Mutating a nanobody against a Sel1 repeat family protein

The site on this Sel1 repeat family protein posed a mixed chemical problem. Its helices and loops set leucines and aromatic rings beside asparagines, histidines and glutamates, so a binder had to cover greasy surface while accommodating polar groups. Every structure here was computed, and every binding verdict was a prediction drawn from a modelled interface, with nothing measured.

Target sequence: MSALREGIEAFEEGSFSAALVLLEPFALQGNAQAQCLLGNIYHLNLGGLGDPSKALFWYLSASQQGYSVATNNLAGLYLSGECGVEKDANRSKELYLKAREQGFIHA

Starting nanobody: QVQLVESGGGLVQPGGRLRLSCAASGFTLRKYNVQWYRQSPGTERELVAAINSKDGSTDYGDSVKGRFTISRDNAKTTVYLEMNSLKPEDTATYYCSAFRLFFLYWGRGTQVTVSS

A model of the two together, with the target as the first chain:
């Protein structure tokens, strides 16, 4: 089992501190899935690890690589005005459309 | 088409009760971890309650522990927040959020006002 897969499994099990430690090296190396999961940990304060500025940073990093789920999550930040961004319904709409262009499919 | 919708907010007197509902349109909440957050103007969002999708375990913020209960219906399509012994400091917009791995959804919020 790869270290990336171990980090994803830790996230799914709710072991968010372990997930952060396992996923961060991959996020730093540009892995968009890891970046998106770090975004979720920091955004939702999972495991008490919340950090709005880091949530924005990681969602942006994954979205800039074309990772559609991160673009969708980023759109949500602008819809509500969270994580240091000002509420901007037009930008949110543009990002939701961009996520669909990047292949976003609701699951 | 895919969205979370909160309902059940309103005006209530101190000591009163409310039940909030969170329902998904276009997907099922069965596989999702669901949380309630609340936010007053000028503050950061605060976690109120959470229910885990895998084992159904729950967690609560310290300020609401013993007064609020998060639950799912039998079909696991709706998540509830039962709020008892409401206080003026519980006044906030309450948001439902659901996540599963990468996927994250938020509702638009429902207002709860506790006023004498």
């Amino acid at each position: 089992m790869s270290a990336l897969r171990e980090g994803i499994e830790a996230f799914e099990e709710g072991s968010f501190s372990a997930a952060l430690v396992l996923l961060e090296p991959f996020a730093l190396q540009g892995n968009a899935q890891a970046q998106c999961l770090l975004g979720n940990i920091y955004h939702l304060n999972l495991g008490g690890l919340g950090d709005p500025s880091k949530a924005l940073f990681w969602y942006l990093s994954a979205s800039q690589q074309g990772y559609s789920v991160a673009t969708n999550n980023l759109a949500g930040l602008y819809l509500s005005g969270e994580c240091g961004v000002e509420k901007d319904a037009n930008r949110s709409k543009e990002l939701y459309l961009k996520a669909r262009e990047q292949g976003f499919i609701h699951a | 088409q895919v969205q979370l919708v909160e309902s059940g907010g309103g005006l209530v007197q101190p000591g009163g009760r409310l039940r909030l509902s969170c329902a998904a349109s276009g997907f099922t909440l069965r596989k999702y971890n669901v949380q309630w957050y609340r936010q007053s103007p000028g503050t950061e969002r605060e976690l109120v309650a959470a229910i885990n999708s895998k084992d159904g375990s729950t967690d609560y913020g310290d300020s609401v522990k013993g007064r609020f209960t998060i639950s799912r219906d039998n079909a696991k399509t709706t998540v509830y927040l039962e709020m008892n012994s409401l206080k003026p400091e519980d006044t906030a917009t309450y948001y439902c959020s659901a996540f599963r791995l990468f996927f994250l959804y938020w509702g638009r919020g429902t207002q709860v006002t506790v006023s004498s």

Numbering ran sequentially along each chain, without an antibody scheme. Each variant was made from the incumbent, the best binder so far.

The first variant was L104H in CDR3, where the binder's leucine lay against target Leu44. The mutation rendered the binder less potent in prediction and was dropped. Histidine kept that contact and hydrogen-bonded to target Asn40, His43 and Tyr59, but these bonds probably failed to repay the cost of taking a polar ring out of water.

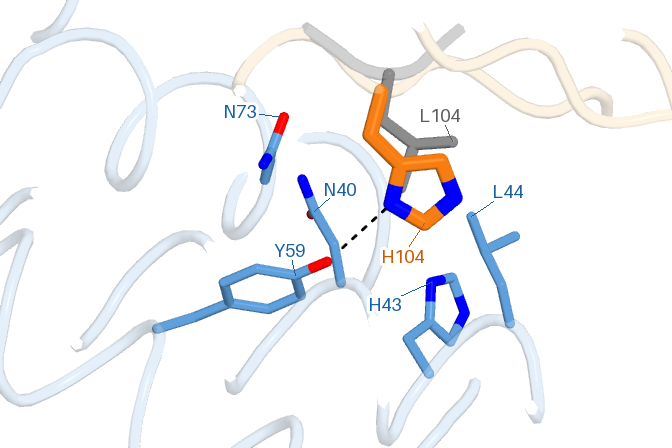
L104H is shown with the old side chain gray, the new one orange, and target Asn40, His43, Leu44 and Tyr59 blue. In every panel, a dashed line is a polar contact in that particular model; the text follows the consensus of the predictions, so the two can differ.

K54R/F102G changed a CDR2 lysine that grazed target Glu13 and a CDR3 phenylalanine resting on target Gln33, Cys36, Leu37, Tyr67 and Val69. With both mutations, predicted affinity increased, and this became the incumbent. Arg54 formed a salt bridge with target Glu9 and touched Glu12. Gly102 gave up the ring's contacts but kept the backbone hydrogen bonds to target Asn40 and Asn73. This variant alone could not apportion the credit.

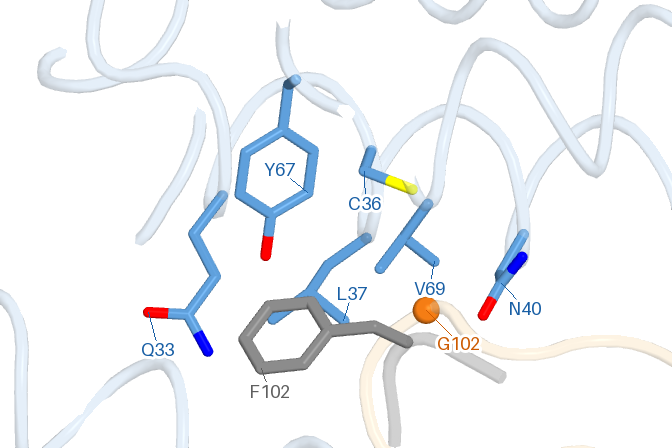
F102G is shown among target Gln33, Cys36, Leu37, Asn40, Tyr67 and Val69.

G102W put an indole where glycine had bonded through its backbone alone. It was classified as affinity-reducing in the model and discarded. Trp102 kept those bonds, covered much of the former phenylalanine's patch and hydrogen-bonded to target Tyr67. Binder Phe99 lost target Phe16, suggesting that the bulk disturbed the loop's seating.

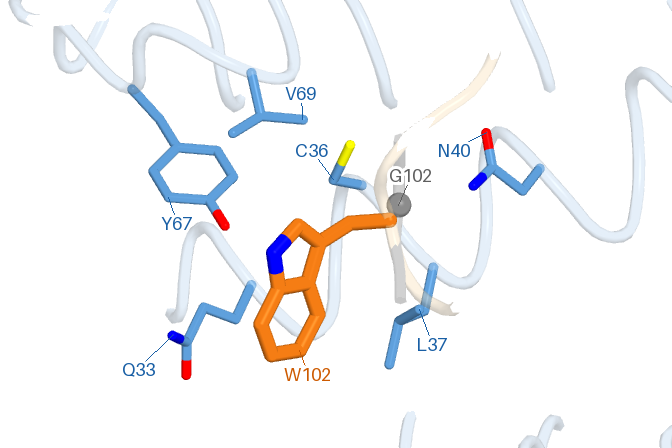
G102W is shown with target Cys36, Leu37, Tyr67 and Val69.

L104K replaced the leucine, now touching target His43 and Leu44. Against the incumbent, predicted binding was far weaker, and leucine stayed. No reliable pose emerged, though burying a charge at this contact was a plausible cause.

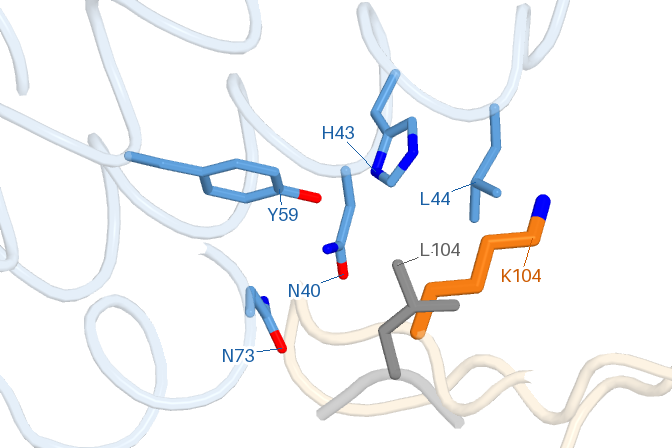
L104K is laid onto the earlier design's pose, beside target Asn40, His43 and Leu44.

S97N altered a CDR3 serine that only brushed target Leu44. It seemed to leave computed affinity higher, and Asn97 was carried forward. Asparagine made the same marginal contact, so the interface did not explain the gain.

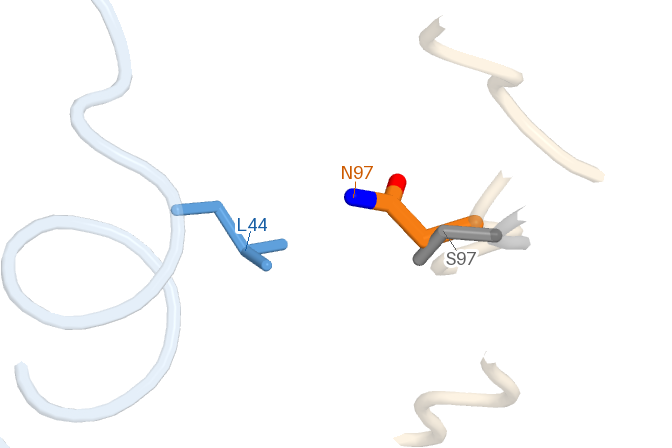
S97N is shown beside target Leu44.

F103M exchanged a CDR3 ring seated on target Val69, Phe104 and Ala107. It rendered the binder neither clearly more nor less potent in prediction, and the incumbent stood. Methionine still reached target Val69 and Phe104, apparently enough, although it missed Ala107 and binder Tyr32 lost its hydrogen bond there.

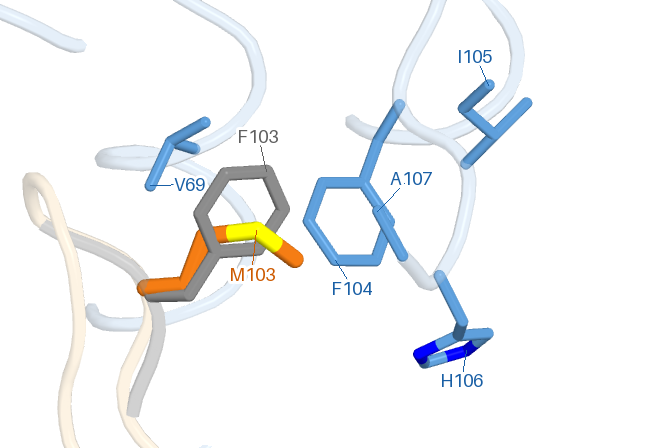
F103M is shown with target Val69, Phe104 and Ala107.

Y32V/G102V changed that CDR1 tyrosine, which leaned on target Ala107 and bonded to its backbone, along with the backbone-bonded glycine. With this pair, expected affinity decreased, and neither was kept. Val32 had no lasting contact, Val102 met target Cys36, Leu37 and Val69, and binder Arg54 left target Glu9 and Glu12. Either mutation could have been responsible.

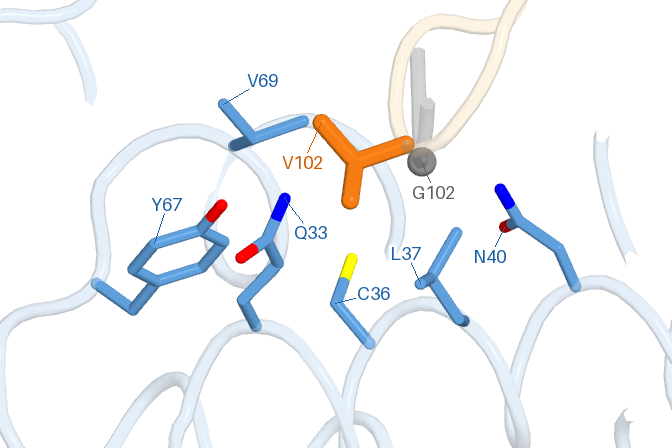
G102V is shown with target Cys36, Leu37, Asn40 and Val69.

G102R added a long cationic side chain to the residue bonded to target Asn40 and Asn73. Its predicted classification was strongly affinity-reducing, so glycine remained. Arginine retained those bonds, touched target Cys36 and Val69 and hydrogen-bonded to Tyr67, while binder Tyr32 lost its hydrogen bond. Both bulk and charge probably suited this largely nonpolar patch poorly.

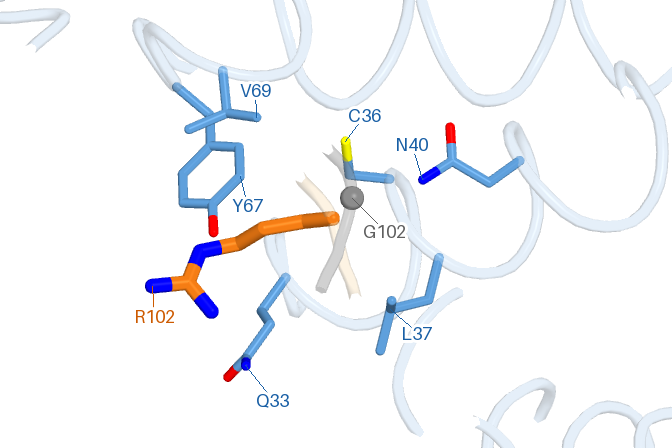
G102R is shown with target Cys36, Tyr67 and Val69.

R54K reverted the arginine that paired with target Glu9 and lay on Glu12. Against the incumbent, modelled binding was about equivalent, and arginine was retained. Lysine touched target Glu12 without the salt bridge, which suggested that F102G had supplied most of the earlier joint gain.

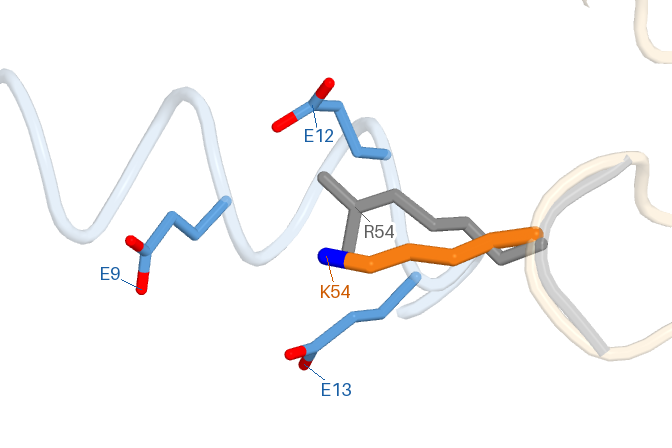
R54K is shown near target Glu9, Glu12 and Glu13.

F99Y/L104H altered the CDR3 ring covering target Phe11, Phe16, Leu44 and Leu46, and the leucine against target His43 and Leu44. The pair appeared to leave predicted affinity far lower and was rejected. Tyr99 missed target Phe16, while His104 bonded to target Tyr59. Added polarity around target Leu44 was the likely trouble, though the tyrosine's share was not isolated.

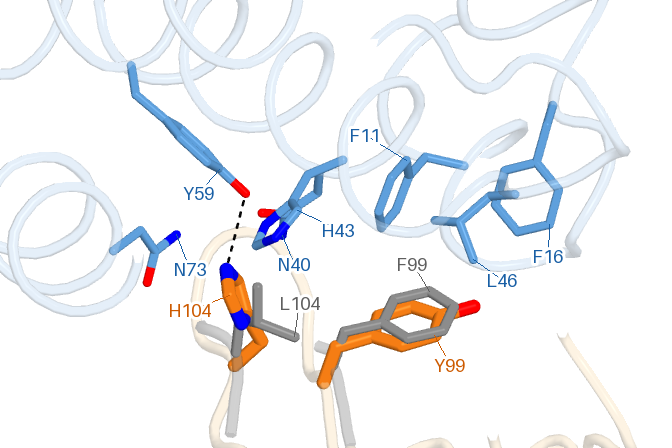
F99Y/L104H is shown with target Phe11, Phe16, His43, Leu46 and Tyr59.

N97D/L101Y changed the asparagine skimming target Leu44 and a CDR3 leucine lying on target Glu12. It rendered the binder far less potent in prediction and was set aside. The model found no dependable pose, so a new charge near the acidic target and crowding by tyrosine both remained guesses.

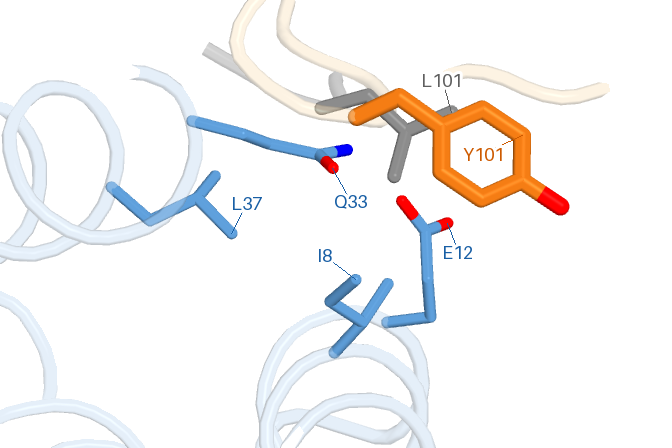
L101Y is shown with target Ile8, Glu12, Gln33 and Leu37.

G102P replaced the glycine whose backbone engaged target Asn40 and Asn73. With proline, expected affinity decreased sharply, and the incumbent held. No trustworthy pose was obtained. Proline lacks an amide hydrogen and restricts the backbone, so it probably could not reproduce that bonding.

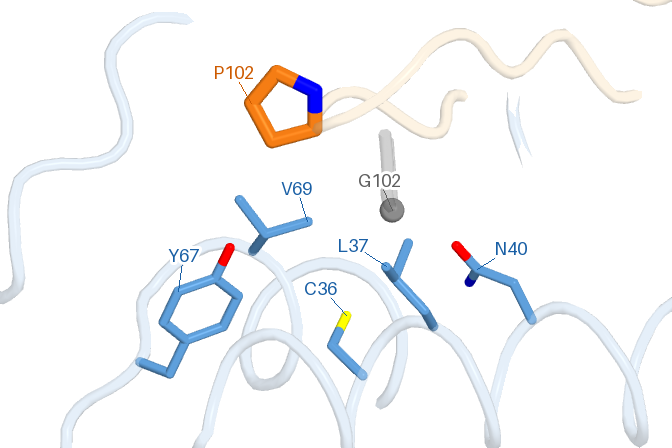
G102P is shown with target Cys36, Leu37, Asn40 and Val69.

F103T substituted threonine for the ring on target Val69, Phe104 and Ala107. The model classed it as affinity-reducing, and it was dropped. Of those partners, only target Phe104 remained. Since methionine had been tolerated, the position seemed to need hydrophobic reach more than aromaticity.

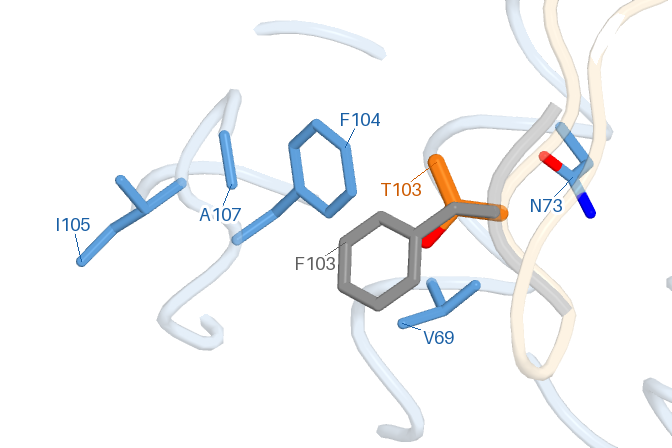
F103T is shown with target Val69, Phe104 and Ala107.

D55N neutralized a CDR2 aspartate that had no persistent target contact. Against the incumbent, predicted binding was stronger, and this variant took its place. Asn55 hydrogen-bonded to the backbone of target Glu13, and binder Arg54 gained a salt bridge to the same glutamate. Removing a negative charge beside the acidic helix probably helped as well.

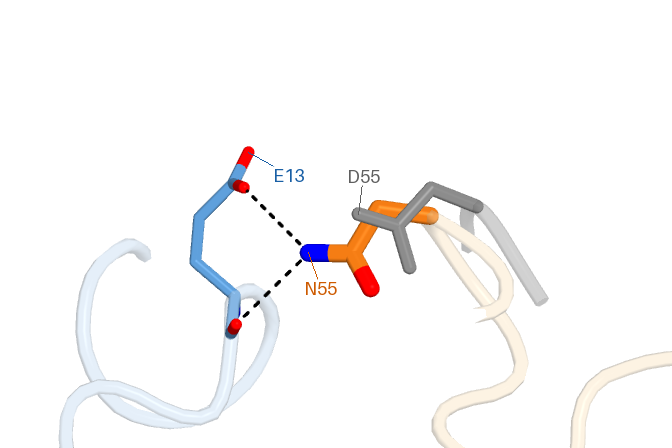
D55N is shown beside target Glu13.

Y105L replaced a CDR3 tyrosine hydrogen-bonded to target His106. It seemed to leave computed affinity lower, so tyrosine stayed. Leucine found no stable partner, binder Tyr32 left target Ala107, and binder Phe99 left target Phe16. The tyrosine may have helped hold the target's C-terminal tail.

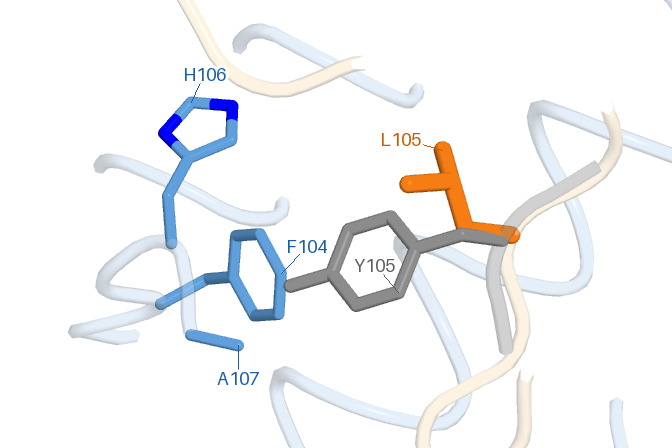
Y105L is shown with target Phe104, His106 and Ala107.

G102F/F103Y restored the original ring at the backbone-bonded glycine and added a hydroxyl to the ring on target Val69, Phe104 and Ala107. The pair rendered the binder far less potent in the model and was rejected. Phe102 regained its old partners and Tyr103 kept its predecessor's, but binder Asn52 and Asn55 lost their bonds to the target backbone, hinting that CDR2 had shifted.

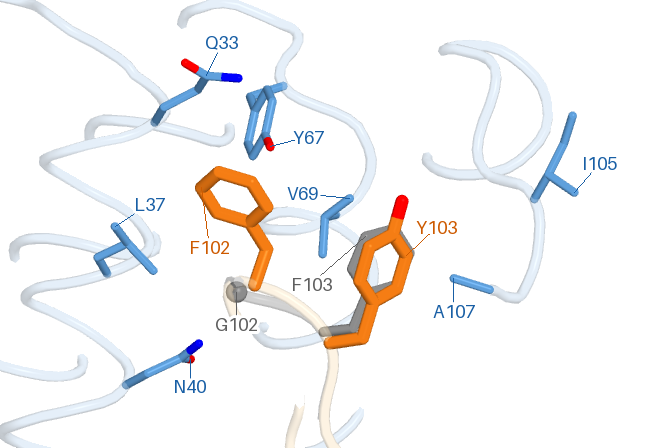
G102F/F103Y is shown with target Leu37, Tyr67, Val69 and Ala107.

G102F alone changed the glycine bonded to target Asn40 and Asn73. With this mutation, predicted affinity fell steeply, and glycine was kept. The bonds survived and the ring filled its old patch, while binder Arg54 lost its bridge to target Glu13. The contacts hardly explained so large a drop. Glycine may have allowed a loop conformation that side chains strained.

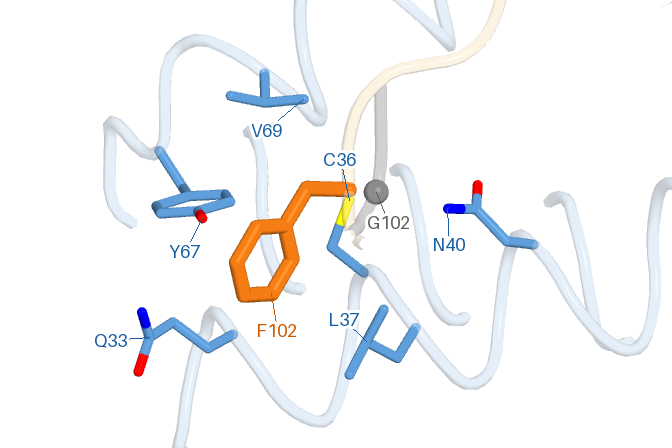
G102F is shown with target Gln33, Cys36, Leu37, Tyr67 and Val69.

L101H/F103L changed the leucine on target Glu12 and the ring on target Val69, Phe104 and Ala107. Its predicted classification was affinity-reducing, and neither mutation was adopted. His101 hydrogen-bonded to target Glu12, and Leu103 fell short of target Ala107. Desolvating histidine or shortening the hydrophobic contact could each have contributed.

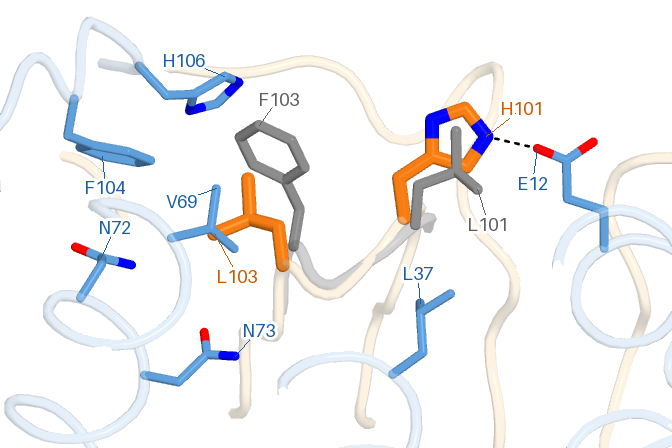
L101H/F103L is shown with target Glu12, Leu37, Val69 and Phe104.

The best design carried K54R/D55N/S97N/F102G. It was predicted to bind far better than the start, with a confidently modelled interface.

Final sequence: QVQLVESGGGLVQPGGRLRLSCAASGFTLRKYNVQWYRQSPGTERELVAAINSRNGSTDYGDSVKGRFTISRDNAKTTVYLEMNSLKPEDTATYYCNAFRLGFLYWGRGTQVTVSS

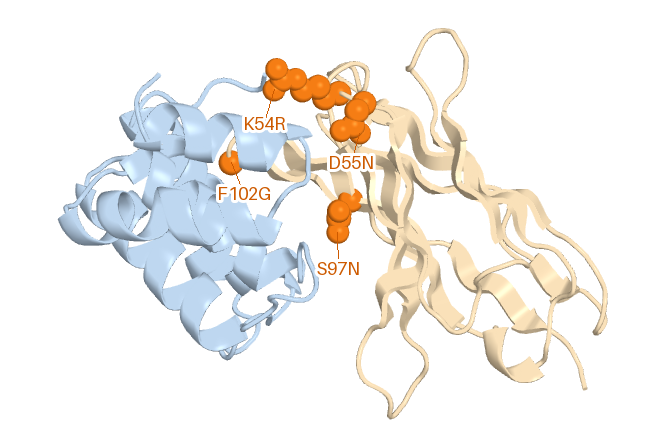
The final complex shows the target in pale blue and the binder in pale orange, with side chains that differ from the start as orange spheres.

The predictions favored an interface carried by CDR3, with nonpolar Phe99 and Leu104 around target Leu44 and a long hydrophobic residue, phenylalanine or methionine, at binder position 103 against target Val69 and Phe104. At binder position 102 they favored glycine, its backbone bonded to target Asn40 and Asn73. At the edges, they favored binder Tyr105, and possibly Tyr32, on the target's tail, while the target's glutamates were best met by arginine or lysine at binder position 54 and neutral asparagine at 55. Binder Asn97 was preferred for no evident reason.

The predictions disfavored bulk or proline at binder position 102, histidine or lysine at 104, a short polar residue at 103 and an acid at 55. Extra packing or hydrogen bonds alone were a poor guide to predicted affinity.